Interviewer: What surface does this binder cover on its target, a Solibacillus membrane lipoprotein lipid attachment site-containing protein?

The target: MKKFIFTLLCLLVLAGCGQKEPTLDDELLFELQDVNDKEFKLLMERTTNFTEQEIKQNYATLVFDYQVRNGKKFDKLTVAPNDTIGQLMDAVRFEGGIRFMNGDGKGSNFRNGSFERDSFRLVLYTKDFTKEQIRDIVSNYELEVGWKNKDGRWQTEIIPAGASFKDMRGQ

The starting 66-residue minibinder: MTQEELFKLVDEKKDKILKYVKEKLEDNPELSHPEKNKIKMRVRFGLEDIATEIKKFIREELKKQQ

Predicted starting complex, target first:
């Protein structure tokens, strides 16, 4: 009996001492979707030269969400994107038009997500892209999960978020 | 100036502001690399909101003239 209790206590101590990294779940949303009704109405208010059908054809919404579920156990844990979404945004050409809009129209992308989360809805002008061009760019999307260990050194893990991308337009 | 020319100017100014912010973040030794990247992306999204509101104002003002 006492040997079993001692063995169990040792296993509990080892389990506690083994928590060196955040738990990186595969619960990740990365999709290109048709604009929703709210986004459509906002685009109708803000564009001058598109019919209803042209808005639906020329715009889509890129949606991303990921959160480290135990991130608060780690000092200064931050989930941060690489530059891939910025590169996609820089590649969108529509001189004189609306190239982008936050999905709620009120800056939710600016406010969304604690440092333990990366999340956005980005409406973008897609007319000049094929499905494959979008996939080729966003396939490079990575998240850097950084935290400070007990020794004060930075640790980093990379999540290849681009591999989870799905084009869900028309579905 | 046409609406299209004014919108292009708004985007050019937005891009210059973003470049300045990226440069200032690069020089900040108190921020980790992930913190810098997260701030850059949030600023980019915020600048898009501002640019969109300015473009809405431009469209409304041009409609008053015609």
């Amino acid at each position: 009996m006492k040997k079993f209790i001692f063995t169990l206590l040792c296993l509990l101590v080892l389990a506690g001492c083994g928590q060196k990294e955040p738990t990186l779940d595969d619960e990740l949303l990365f999709e290109l979707q048709d604009v929703n009704d709210k986004e459509f109405k906002l685009l109708m208010e803000r564009t001058t030269n598109f019919t209803e059908q042209e808005i639906k054809q020329n715009y889509a919404t890129l949606v991303f969400d990921y959160q480290v579920r135990n991130g608060k156990k780690f000092d200064k844990l931050t989930v941060a994107p690489n530059d891939t979404i910025g590169q996609l945004m820089d590649a969108v050409r529509f001189e004189g038009g609306i190239r982008f809009m936050n999905g709620d129209g009120k800056g939710s992308n600016f406010r969304n997500g604690s440092f333990e989360r990366d999340s956005f809805r980005l409406v973008l002008y897609t007319k000049d892209f094929t499905k494959e061009q979008i996939r080729d760019i966003v396939s490079n999307y990575e998240l850097e999960v950084g935290w400070k260990n007990k020794d004060g050194r930075w640790q980093t893990e990379i999540i290849p978020a681009g591999a989870s991308f799905k084009d869900m337009r028309g579905q | 100036m046409t609406q299209e020319e004014l919108f292009k100017l708004v985007d050019e100014k937005k891009d210059k502001i973003l470049k300045y912010v990226k440069e200032k973040l690069e020089d900040n030794p108190e921020l980790s690399h992930p913190e810098k990247n997260k701030i850059k992306m949030r600023v980019r999204f915020g600048l898009e909101d501002i640019a969109t509101e300015i473009k809405k104002f431009i469209r409304e003002e041009l409609k008053k003239q015609q």

Designer: It covers strands, loops and short helices, with a hydrophobic patch around target I85, M89, F100 and L122, bordered by charged residues. The binder's second helix lies across that patch, while its first reaches the target's E95–R99 loop. All structures and binding effects here come from prediction, not laboratory measurement.

Interviewer: Each step mutates the baseline, the best design so far. Do F7M and R44F make a better binder?

Designer: No, a far worse one is predicted, with no reliable placement on the target. Binder F7 originally rests on target G96–I98, and binder R44 forms a salt bridge with target D90, which phenylalanine cannot do. Either mutation could be responsible.

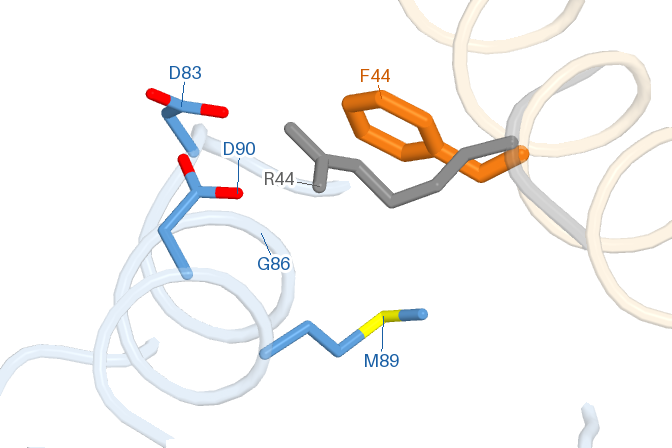
R44F overlaid on the earlier pose near target M89 and D90, with the old side chain gray, the new one orange and target residues blue. The close-ups each come from a single predicted structure, whose polar contacts are dashed; the discussion ignores those that don't recur across predictions.

Interviewer: Are Q3V and D15L, in the first helix, likely to hurt the interaction?

Designer: Yes, badly, and the predicted pose is again uncertain. Valine cannot supply binder Q3's side-chain hydrogen bond to target T48, and leucine removes a negative charge just within reach of target R99. Their effects can't be separated.

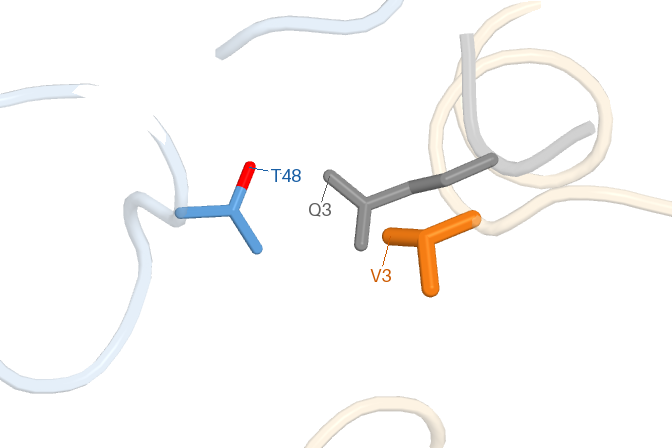
Q3V beside target T48.

Interviewer: Is the P34V variant a weaker or stronger partner?

Designer: Weaker, the prediction says. Near the start of the second helix, valine keeps proline's contacts with target T78 and E144 and adds A80, so the contacts don't explain the loss.

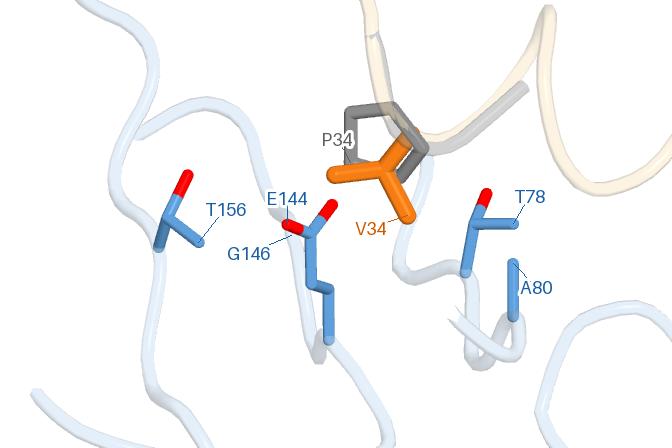
P34V near target T78, A80 and E144.

Interviewer: Do E48A, D49F and R59K damage the interface?

Designer: No, predicted binding benefits, and this becomes the baseline. Binder F49 trades aspartate's hydrogen bonds for packing against target M89, F100, M101, N102 and L122. Binder A48 only grazes the patch, and K59 loses arginine's hydrogen bonds to the target backbone. Removing acids from a greasy surface plausibly helps, but the pose also shifts, and no mutation earns the credit alone.

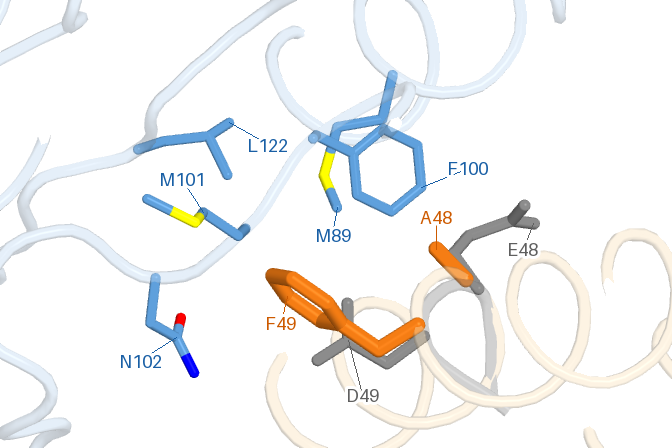
D49F and E48A near target M89, F100 and L122, with the old binder overlaid on the new pose.

Interviewer: Does P34V make this new baseline a better binder?

Designer: Yes, it is predicted to, and we keep it. Proline now sits against target T78 and G146; valine holds both and adds E144. The shifted pose may suit a branched side chain, so a mutation's value can depend on its background.

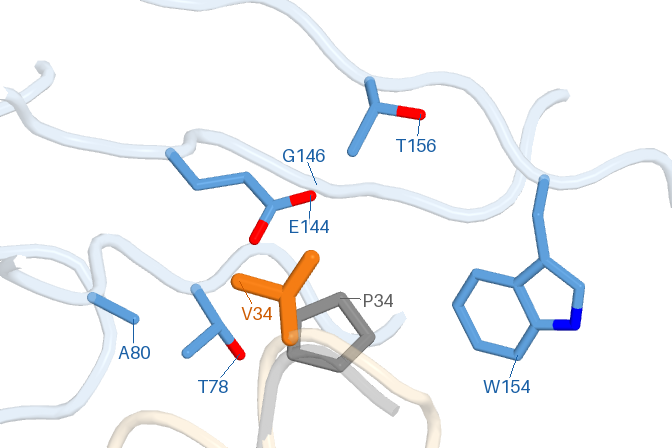
P34V among target T78, E144 and G146.

Interviewer: Is restoring glutamate with A48E likely to hurt?

Designer: Yes, a large loss is predicted. Alanine lies against target F100, whereas glutamate touches target M89 and pairs with R99. That salt bridge may not repay the cost of fitting a larger, charged group beside hydrophobic residues.

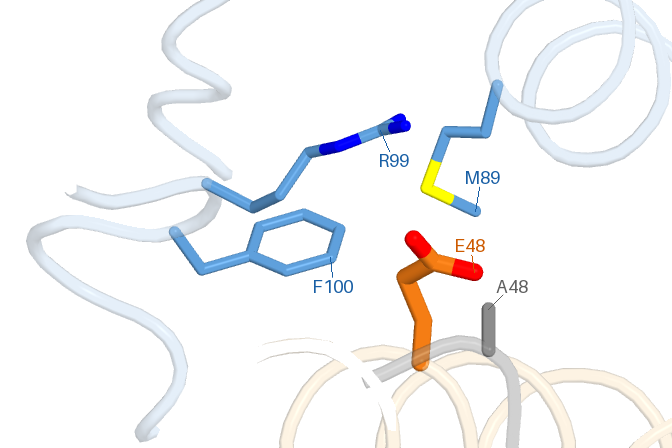
A48E near target M89, R99 and F100.

Interviewer: With H33S, A48E and T52S together, is the binder weaker or stronger?

Designer: Much weaker, in the model. Binder position 33 barely reaches target E144 either way, and S52 swaps packing on target F100 for a hydrogen bond to R46. Glutamate lies against target M89 and F100, and its earlier effect could account for the drop.

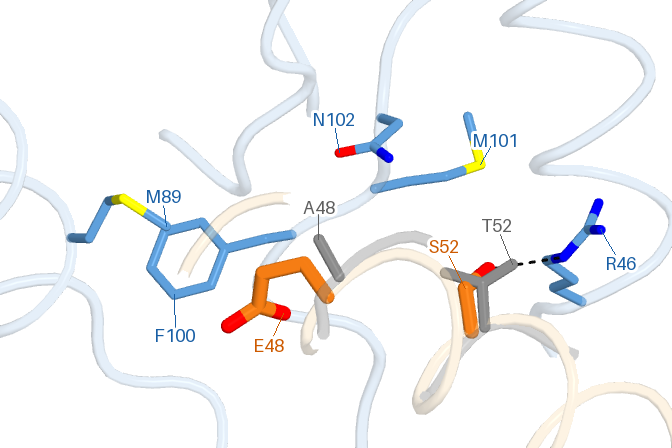
T52S and A48E near target R46, M89 and F100, with the old binder overlaid on the new pose.

Interviewer: Does N37K damage the interface?

Designer: No, predicted binding holds about level, and the baseline stays. Lysine replaces a hydrogen bond to target E144 with a salt bridge and touches target A80, apparently an even exchange.

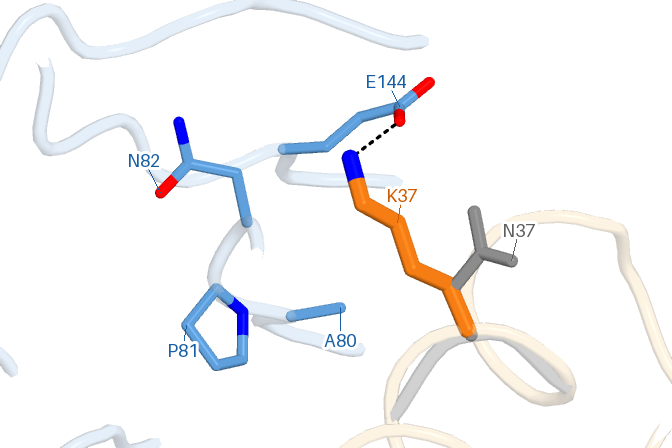
N37K near target A80 and E144.

Interviewer: Do F7Y and F45M make a better binder?

Designer: Yes, according to the prediction, and both carry forward. Binder F7 has no stable contact in the baseline; tyrosine lies along target G96–I98 and hydrogen-bonds to the backbone of target R46. Position 45 moves from target I85 to N109 and L122, its backbone bonding to N102. The added hydroxyl and the flexible methionine are both plausible contributors.

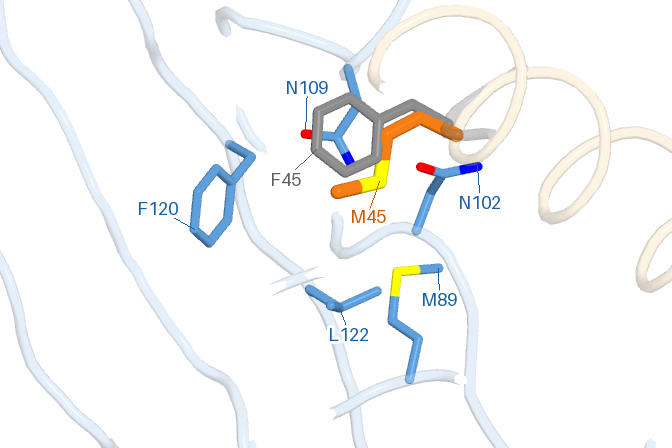
F45M near target N102, N109 and L122, with the old binder overlaid on the new pose.

Interviewer: Is A48E likely to hurt on this baseline?

Designer: Yes, the computed loss is large. Glutamate touches target F100 as alanine does, but binder K14 loses that ring and binder R42 loses target F115. A new salt bridge from binder D15 to target R99 evidently doesn't compensate.

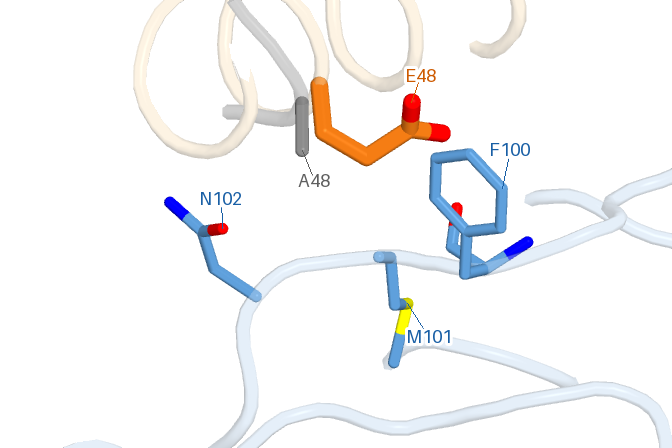
A48E beside target F100, M101 and N102.

Interviewer: Is N37K with A48E a weaker or stronger partner?

Designer: Far weaker, it appears from the prediction. Binder K37 pairs with target E144 and binder E48 with target R99, but the glutamate also approaches the like charge of target D90. The pose shifts, and binder Q3 and Y7 lose their hydrogen bonds.

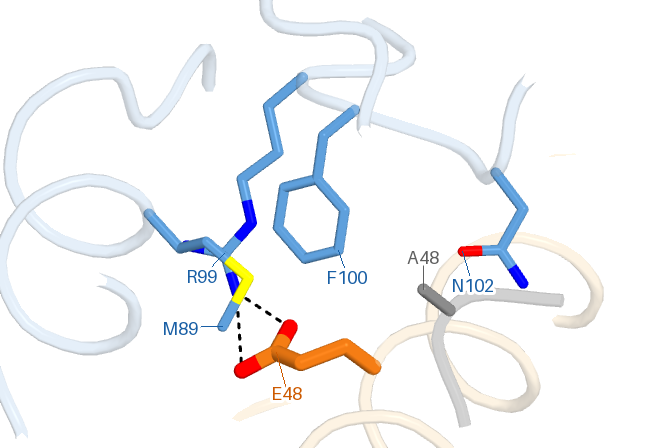
A48E among target M89, R99 and F100.

Interviewer: Do E4L and A48E damage the interface?

Designer: Yes, predicted binding suffers greatly. Leucine touches target G96 just as binder E4 does, and position 48 stays against target F100. Elsewhere salt bridges appear while packing is lost. A48E is the likelier cause, given its effect alone.

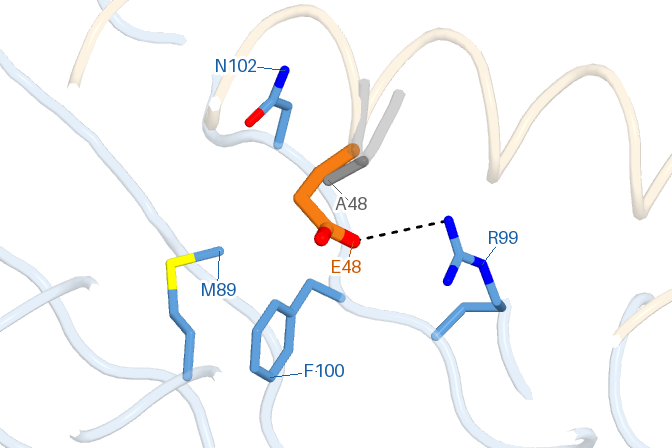
A48E near target M89, R99, F100 and N102.

Interviewer: Does K16E make a better binder?

Designer: No, it's predicted to be much the same, so we leave it out. Neither residue at this first-helix position touches the target consistently, which probably explains why reversing the charge matters little.

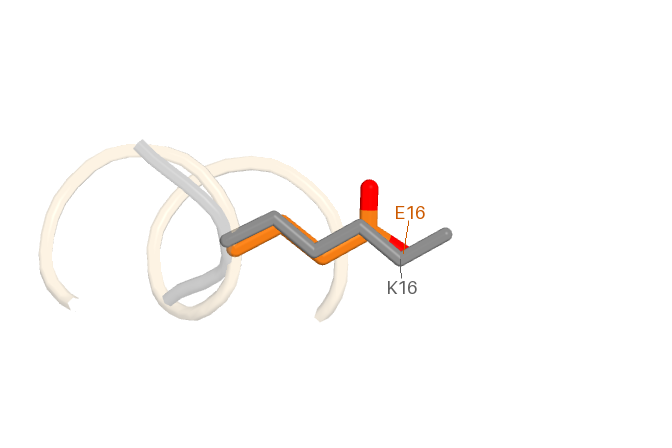
K16E, with no target residue close enough to draw.

Interviewer: Are K8F, E35P and R44Y likely to hurt?

Designer: Yes, they're expected to hurt a great deal. Binder position 8 gives up its salt bridge with target E95, and position 35 leaves target W154. Binder Y44 hydrogen-bonds to target D90 but cannot pair charges with it. The pose shifts, and the blame can't be assigned.

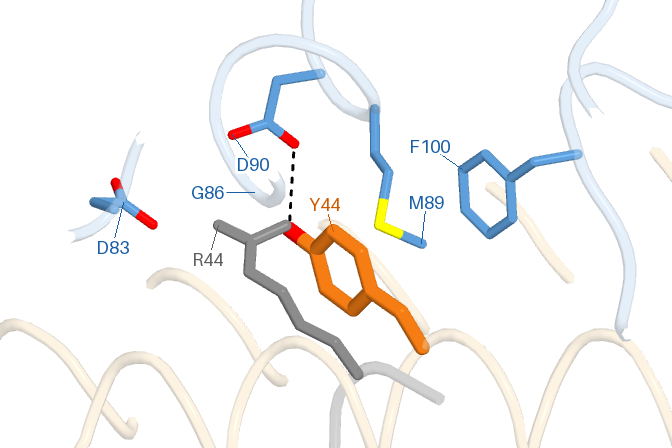
R44Y near target M89, D90 and F100.

Interviewer: Is the K8S variant weaker or stronger?

Designer: Apparently neither, in the prediction, so the baseline stands. Serine hydrogen-bonds to the backbone of target G96 instead of pairing with E95, suggesting that this salt bridge is replaceable.

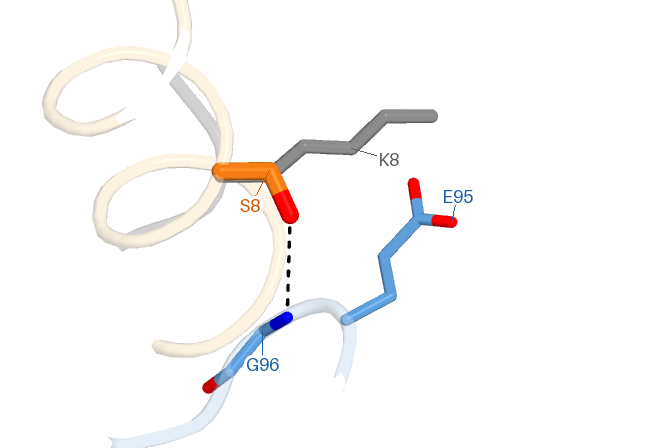
K8S beside target E95 and G96.

Interviewer: Do H33S, M41F and A48E damage the interface?

Designer: Yes, modelled binding suffers severely. Binder S33 gains a hydrogen bond to target E144, and binder F41 keeps target P81 and I85 while reaching F64 and F120. But glutamate again leaves target F100 for M89 and R99, and its penalty could mask any benefit from the others.

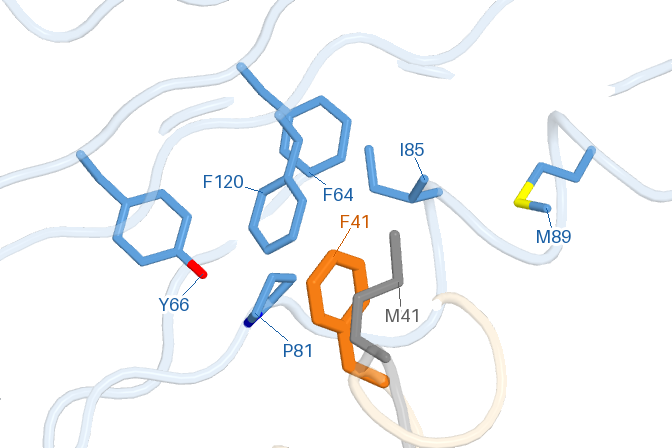
M41F among target F64, P81, I85 and F120.

Interviewer: Do R42S, R44K and K56M make a better binder?

Designer: No, a worse one is predicted. Binder S42 loses arginine's hydrogen bonds to the backbone of target N112 and S114. Binder K44 pairs with target D83 instead of D90, and M56 gives up a salt bridge with target E45. The pose shifts, with no single cause isolated.

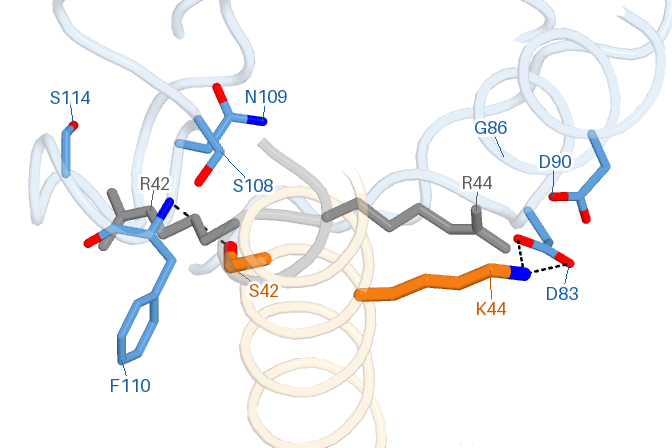
R42S and R44K near target D83, D90, F110 and S114.

Interviewer: Which design comes out best overall?

Designer: The one carrying F7Y, P34V, E48A, D49F, F45M and R59K. It is predicted to bind far better than the start, with a confidently modelled interface.

Its sequence: MTQEELYKLVDEKKDKILKYVKEKLEDNPELSHVEKNKIKMRVRMGLAFIATEIKKFIKEELKKQQ

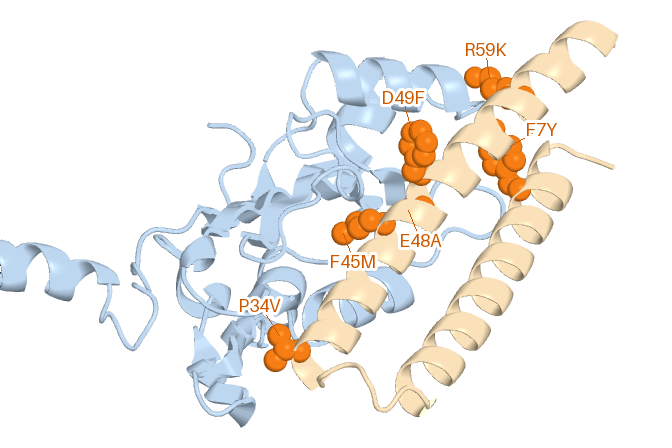
The final complex, with the target pale blue, the binder pale orange and the mutated side chains as orange spheres.

Interviewer: What does this target want from a binder?

Designer: The predictions favor uncharged side chains over its hydrophobic patch: a small alanine at binder 48 against target F100, with methionines at 41 and 45 against target I85 and L122 respectively. Binder F49 arrives in a successful group, though it isn't among the final model's contacts. In this pose, valine at binder 34 suits target T78, E144 and G146, and tyrosine at binder 7 offers both packing and a hydrogen bond.

Around the patch, they favor keeping binder Q3, R42 and R44, although each is only mutated in company. Binder K38 and K55 also hold the target backbone, but go untested. Positions 8, 16 and 37 tolerate the single mutations tried. Above all, the predictions argue against returning glutamate to binder position 48, even when it makes a salt bridge.